An aspartate on a helix of the target, the HPt domain-containing protein from Agreia, formed the only salt bridge to the starting nanobody, a 120-residue VHH. All structures and binding effects described here were predicted by computation, and none was measured in a laboratory.

Target sequence: MSRLLDEDALHDLLTSVGRDEGARSRFARDFVSLWETRVRRLTNALDRRDAEETHVVLLSIRSSSRMIGAQVIEATASLMHSSLERQDFEGCARHLSRLEQVGQETCVELDVRFGLTSTA

Starting binder sequence: EVQLVESGGGLVQAGGSLRLSCAASGFIFRIHRMDWYRQAPGKQRVVVASILNNGFTAYSNSVKGRFTISRDNAKNTVYLQMNSLKPEDTAVYYCAALRTFSGILGLDYWGQGTQVTVSS

This is the structural model for those sequences.
């Protein structure tokens, strides 16, 4: 049983996109393929102390992780967002290593669960 | 000079067990994610198990609870313990190495495969 993925949220996603297995895979594929870009944007925004960009990226991470059921990512990003709302960039940045680790692990679970790896 | 060499395949009756090994050489094994894929006759090659360099594992739903992936960095070897085998597990099994956490973004090396046949 996965501690990183919420089965109820994943079921809701599968129901909302209907029975098209390709559409379900596309949601998971998009999440995995965008993850490194999102982390890079967040890291760069924190380095610049750019509150607006940090906010935008954290909303993007929270929204997409909630949709796919990535509950540990969503929880970690929410803690970061709370730090940002207090103008605590150092507190926000302290979660970054955890976010990267749980993101890697979650992406591997999605990759294997949905068979996202293609053989070229 | 990179090599991934699978072994341990064979013919086994349903309910039986097999242990596959994949010996790696010619690259820095300890920093790679290692996967097992399988390809059944007439089907796409799909990932069944994955292990990150930090030891985190993920499994497809079809094998979860029956298969166990593990690695020995000292021997540059990854293993797949397959228990409670079913006829639908019949496939060529491939070892693969990846530098990233996602097969979408990069799949560096493949083995040549080992046949597993499960009779009813």
């Amino acid at each position: 049983m996965s501690r990183l993925l919420d089965e109820d949220a994943l079921h809701d996603l599968l129901t909302s996109v209907g029975r098209d297995e390709g559409a379900r895979s596309r949601f998971a594929r998009d999440f995995v393929s965008l993850w490194e870009t999102r982390v890079r944007r967040l890291t760069n925004a924190l380095d610049r102390r750019d509150a607006e960009e940090t906010h935008v990226v954290l909303l993007s991470i929270r929204s997409s992780s909630r949709m796919i059921g990535a509950q540990v990512i969503e929880a970690t990003a929410s803690l970061m967002h709370s730090s940002l709302e207090r103008q605590d960039f150092e507190g926000c940045a302290r979660h970054l290593s955890r976010l990267e680790q749980v993101g890697q692990e979650t992406c591997v679970e999605l990759d294997v669960r949905f068979g996202l790896t293609s053989t070229a | 000079e990179v090599q991934l060499v699978e072994s341990g395949g064979g013919l086994v009756q349903a309910g039986g067990s097999l242990r596959l090994s994949c010996a790696a050489s010619g690259f820095i094994f300890r920093i790679h994610r290692m996967d097992w894929y399988r390809q059944a006759p007439g089907k796409q090659r799909v990932v069944v198990a994955s292990i990150l360099n930090n030891g985190f594992t993920a499994y497809s739903n079809s094998v979860k609870g029956r298969f166990t992936i593990s690695r020995d960095n000292a021997k540059n070897t990854v293993y797949l313990q397959m228990n409670s085998l079913k006829p639908e597990d019949t496939a060529v099994y491939y070892c693969a190495a990846l530098r990233t956490f996602s097969g979408i973004l990069g799949l560096d090396y493949w083995g040549q495969g080992t046949q597993v046949t499960v009779s009813s």

Residues were numbered sequentially along each chain, without an antibody numbering scheme. The aspartate, target D111, paired with binder R33 in CDR1. Nearby, the binder's CDR2 lay against target E105, V108, E109 and V112, while CDR3 reached a second helical stretch bearing R29, V32 and W35. Binder framework residues Y37, R45 and W110 met the target's C-terminal loop at T117 and T119. Each mutant carried one change to the running best, initially the starting binder.

The predicted interaction between the target and the F101->L mutant was essentially unaffected. In CDR3, phenylalanine had rested on target W35, E36, Q104 and C107. Leucine kept all but W35, and binder F56 gained a contact with target V108. A smaller hydrophobic side chain appeared adequate, but the change was not carried forward.

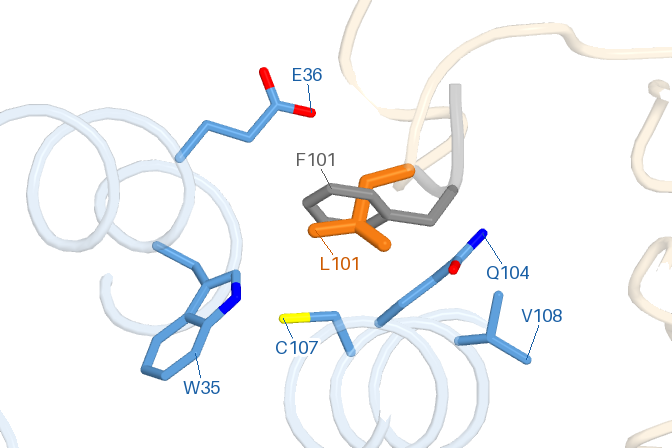
F101->L beside target W35, E36, Q104 and C107, with the old side chain gray, the new one orange and target residues blue. Each close-up shows one of several predicted models, with close polar atoms joined by dashes; the text goes by what most predictions agree on, which may be fewer bonds.

Within the binder, the I104->D change decreased its predicted affinity for the target. This CDR3 isoleucine had lain against target R29, V32 and L116, whereas the mutant could not be placed reliably. A carboxylate probably suited this largely hydrophobic patch poorly, despite the nearby arginine.

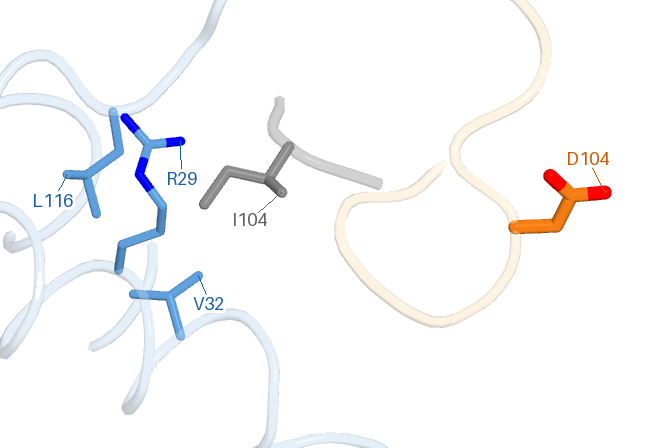
I104->D overlaid on the earlier design's pose, with target R29, V32 and L116.

The binder with L107->P was expected to bind far more avidly than the running best. Both residues at this CDR3 position only grazed target S118, so direct contacts did not explain the gain. Proline restricts backbone rotation and may have held the loop in a favorable shape. This mutant became the running best, and P107 was carried forward.

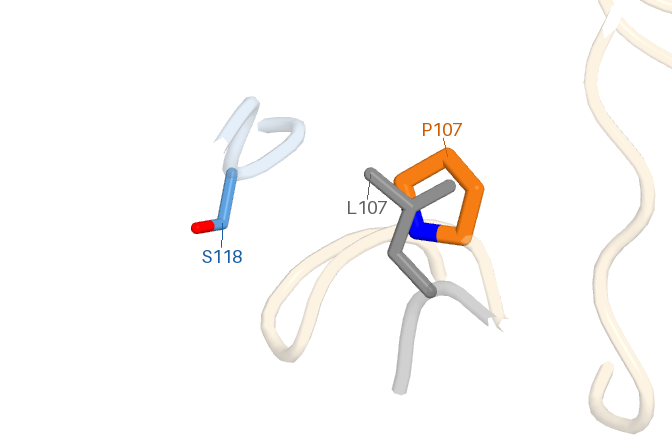
L107->P beside target S118.

The modelled interaction between the target and the F56->N mutant suffered greatly. The CDR2 phenylalanine had covered target L4 and E105, and no dependable arrangement emerged with asparagine. A small polar amide presumably could not replace the broad nonpolar face that the ring offered to the leucine and the glutamate's carbon chain.

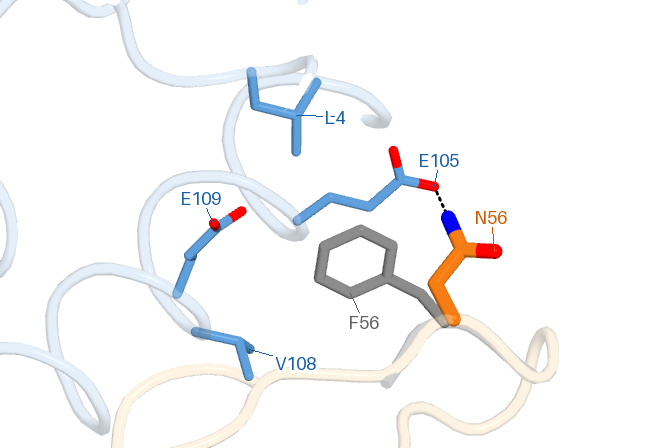
F56->N with target L4, E105, V108 and E109.

The I104->V change in CDR3 lowered the binder's computed affinity. Valine kept target V32 but lost R29 and L116. Elsewhere, binder R33 added packing against target D111, and binder K64 approached the like-charged target R113. Taken with the aspartate mutant, this suggested that position 104 needed reach as well as hydrophobicity.

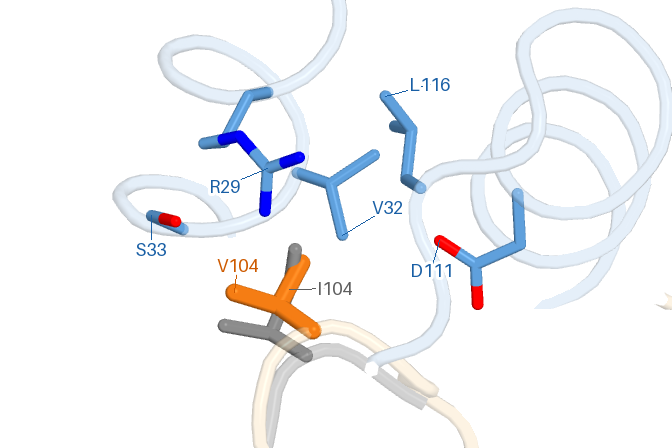
I104->V with target R29, V32, D111 and L116.

The binder with G106->Y was predicted to bind less avidly than the running best. The CDR3 glycine had scarcely met target S118. Tyrosine lay against both S118 and A120, but binder I104 lost target V32. Added contact with the target's tail apparently did not make up for disturbing the binder's loop.

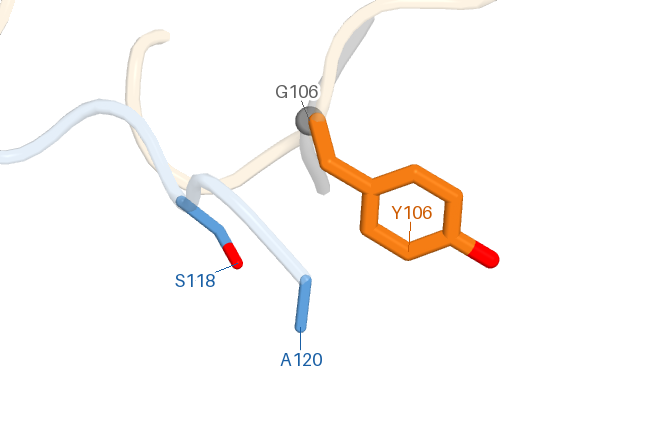
G106->Y beside target S118 and A120.

The computed interaction of the G103->M mutant with the target was much weaker. In the running best, the backbone of this CDR3 glycine hydrogen-bonded to target D111 and to the backbone of target S118. Methionine exchanged those bonds for packing on V32 and D111, and binder D35 came near the like-charged D111. The side chain probably denied the loop the close approach that glycine allowed.

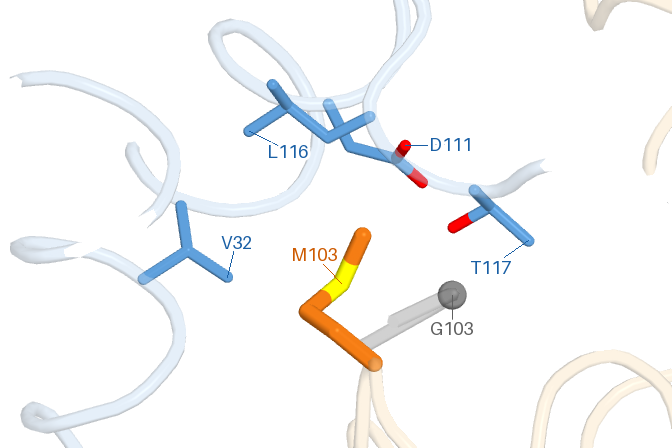
G103->M with target V32, D111, L116 and T117.

Within CDR3, the G106->T change sharply decreased predicted affinity. Threonine, like glycine, only brushed target S118, but contacts shifted around it. Binder L52 gained packing and T100 a backbone hydrogen bond with target Q104, and binder L105 bonded to target S118 backbone to backbone. Meanwhile, binder F101 lost target C107, G103 lost its bond to target D111, and I104 lost target V32. As with tyrosine, the loop may have needed a conformation most accessible to glycine.

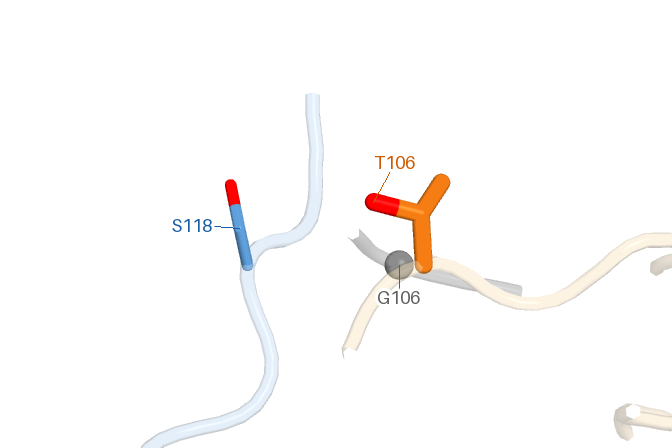
G106->T beside target S118.

The binder with R33->I was expected to bind far less avidly than the running best. The CDR1 arginine had leaned on target V108 while forming the salt bridge to D111. Isoleucine offered nonpolar surface but no charge to pair with the aspartate, a likely reason that the mutant's placement was uncertain.

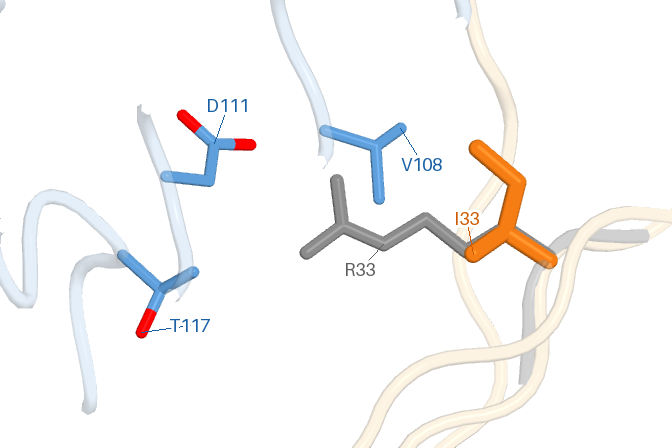
R33->I overlaid on the earlier design's pose, with target V108, D111 and T117.

The predicted interaction between the target and the L52->Y mutant suffered severely. Leucine in CDR2 had fitted against target E105 and V108, whereas tyrosine yielded no well-defined complex. Its longer, rigid side chain may have been too large for the space against the helix.

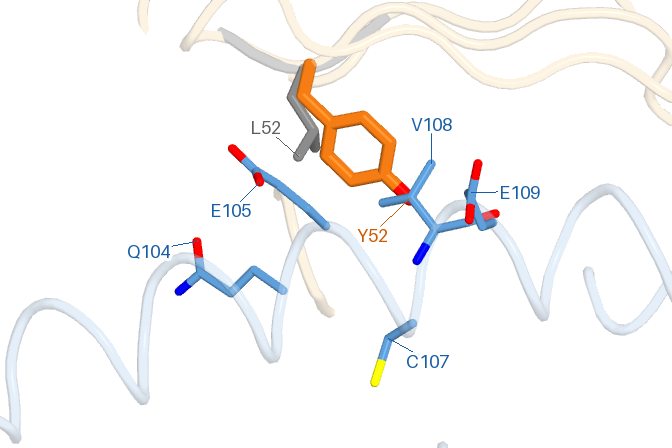
L52->Y overlaid on the earlier design's pose, with target Q104, E105, V108 and E109.

The A58->V change in CDR2 greatly reduced the binder's modelled affinity. Alanine and valine both touched target V108, E109 and V112, so the contacts alone did not account for the loss. One possibility was that a methyl group already filled the gap and a branched side chain crowded it.

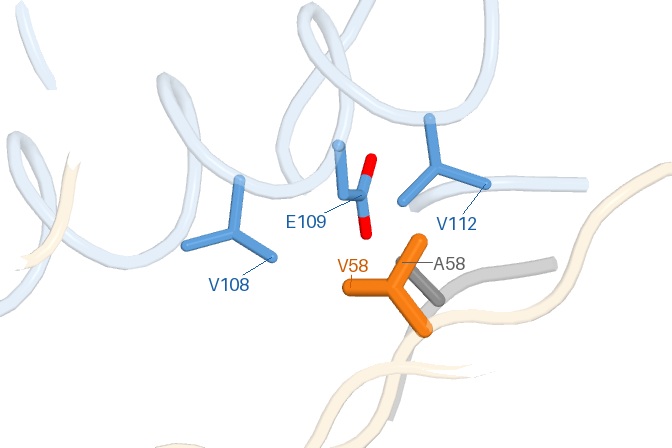
A58->V with target V108, E109 and V112.

The binder with G103->K was predicted to bind much less avidly than the running best. Lysine lost glycine's backbone bonds to target D111 and S118 and only skimmed T117. Binder Y37 also lost its hydrogen bond to target T117, I104 left target V32, and binder K64 neared the positive target R113. Although opposite in charge to D111, the new lysine formed no salt bridge with it.

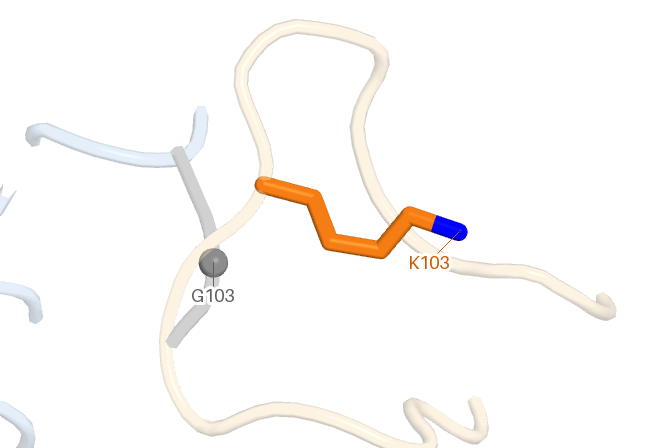
G103->K with the old binder overlaid on the new pose and no target residue near enough to be drawn.

The computed interaction between the target and the R33->K mutant deteriorated sharply. Arginine had engaged target V108 and D111, but the lysine mutant could not be positioned with any certainty. Since isoleucine had also fared badly, the site seemed to require arginine's length and flat, hydrogen-bonding guanidinium group, beyond charge or nonpolar surface alone.

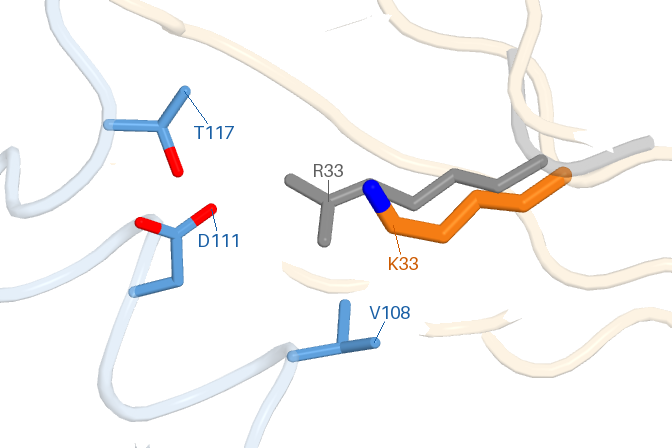
R33->K with target V108, D111 and T117.

Within the binder, the F101->Y change increased its predicted affinity for the target. Tyrosine retained target W35, Q104 and C107 but no longer touched E36, and binder R33 added packing to its salt bridge with target D111. The hydroxyl made no identified hydrogen bond, so the gain may have reflected a subtle reseating of the ring. This mutant became the running best, carrying Y101 together with P107.

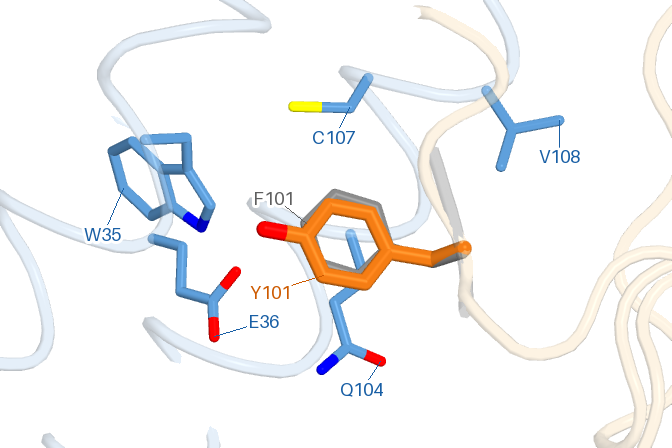
F101->Y with target W35, E36, Q104 and C107.

The binder with A58->I was expected to bind far less avidly than the running best. Alanine had nestled among target V108, E109 and V112, whereas isoleucine gave no reliable binding geometry. Together with valine, this pointed to a gap too narrow for larger, branched side chains.

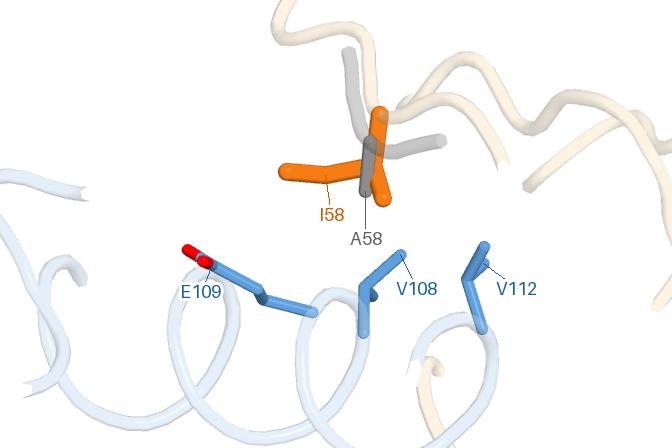
A58->I with target V108, E109 and V112.

The modelled interaction between the target and the Y101->N mutant suffered. Asparagine kept target Q104 but lost W35 and C107, and binder Y37 lost its hydrogen bond to target T117. New contacts from binder L52, F56 and P107 to target Q104, V108 and T117, respectively, did not compensate. Position 101 appeared to need the nonpolar bulk shared by leucine, phenylalanine and tyrosine.

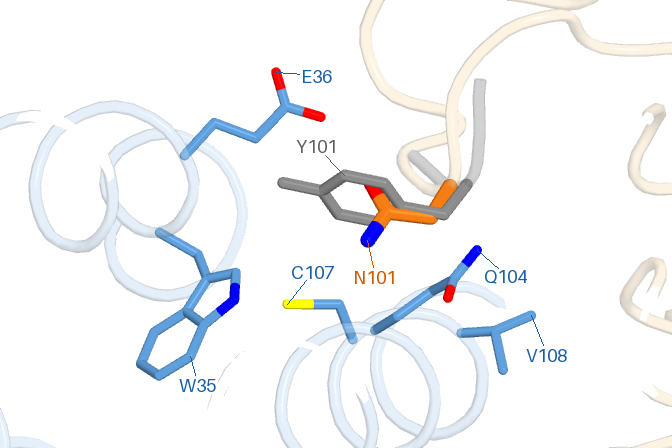
Y101->N with target W35, E36, Q104 and C107.

The G103->E change greatly decreased the binder's computed affinity. Glycine had bonded through its backbone to target D111 and S118, and no trustworthy placement was obtained with glutamate. Repulsion from D111 may have added to the cost of introducing a side chain here.

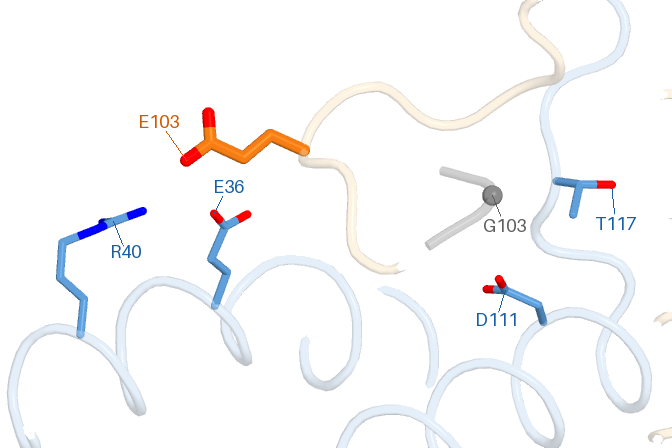
G103->E overlaid on the earlier design's pose, with target E36, R40, D111 and T117.

The binder with G103->H was predicted to bind far less avidly than the running best. Histidine touched target V32, D111, L116 and T117 but made neither of glycine's backbone bonds. Binder I104 traded target V32 for S33, binder R33 lost its packing on D111, and binder Y37 lost its bond to T117. As with methionine, added side-chain contact seemed a poor substitute for a closely seated backbone.

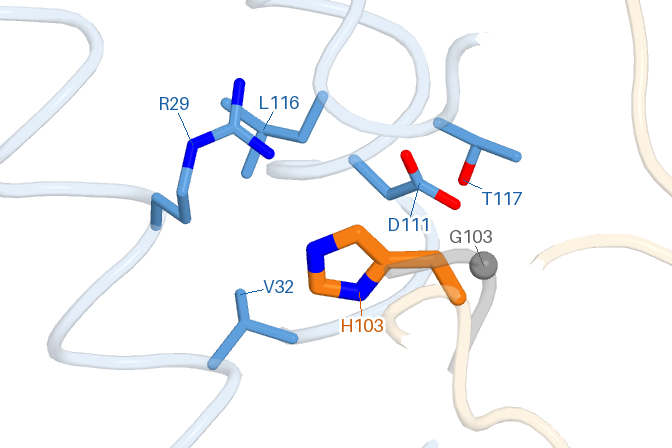
G103->H with target V32, D111, L116 and T117.

The predicted interaction between the target and the L52->V mutant weakened. The shorter CDR2 side chain kept target V108 but no longer reached E105, although binder F56 gained contact with V108. Given the larger loss with tyrosine, leucine appeared well sized to span this part of the helix without crowding it.

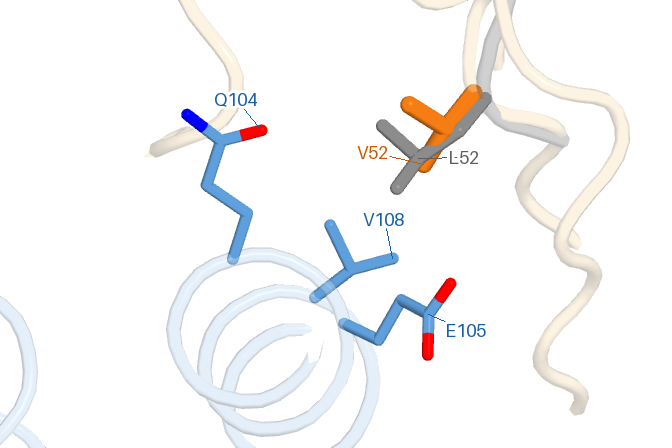
L52->V with target Q104, E105 and V108.

The best design overall combined L107->P and F101->Y. It was predicted to bind far better than the starting binder, and its interface was modelled with moderate confidence.

Final binder sequence: EVQLVESGGGLVQAGGSLRLSCAASGFIFRIHRMDWYRQAPGKQRVVVASILNNGFTAYSNSVKGRFTISRDNAKNTVYLQMNSLKPEDTAVYYCAALRTYSGILGPDYWGQGTQVTVSS

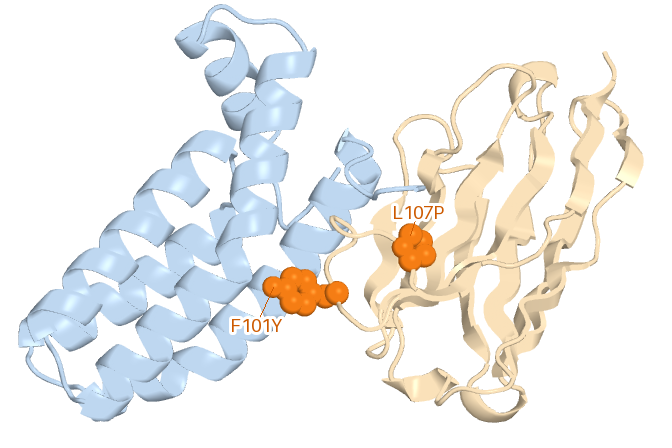
The final complex, with the target pale blue, the binder pale orange and the side chains from F101->Y and L107->P as orange spheres.

Overall, the predictions favored a binder that met target D111 with both an arginine at 33 and the backbone of a glycine at 103. Along the target helix around V108, they favored closely sized nonpolar side chains in CDR2: leucine at 52, phenylalanine at 56 and the small alanine at 58. In CDR3, they preferred tyrosine at 101 against target W35 and C107, with phenylalanine and leucine behind it, and isoleucine at 104 across target R29, V32 and L116. Glycine at 106 and proline at 107 were favored despite making little contact, probably for their effect on loop shape. Binder N54 and the framework contacts were not varied, so their preferences remained unknown.

The predictions disfavored every side chain tried at binder positions 103 and 106, even the conservative lysine at 33, added bulk at 52 or 58, shortening to valine at 52 or 104, and small polar or charged residues on the packing surfaces at 56, 101 and 104.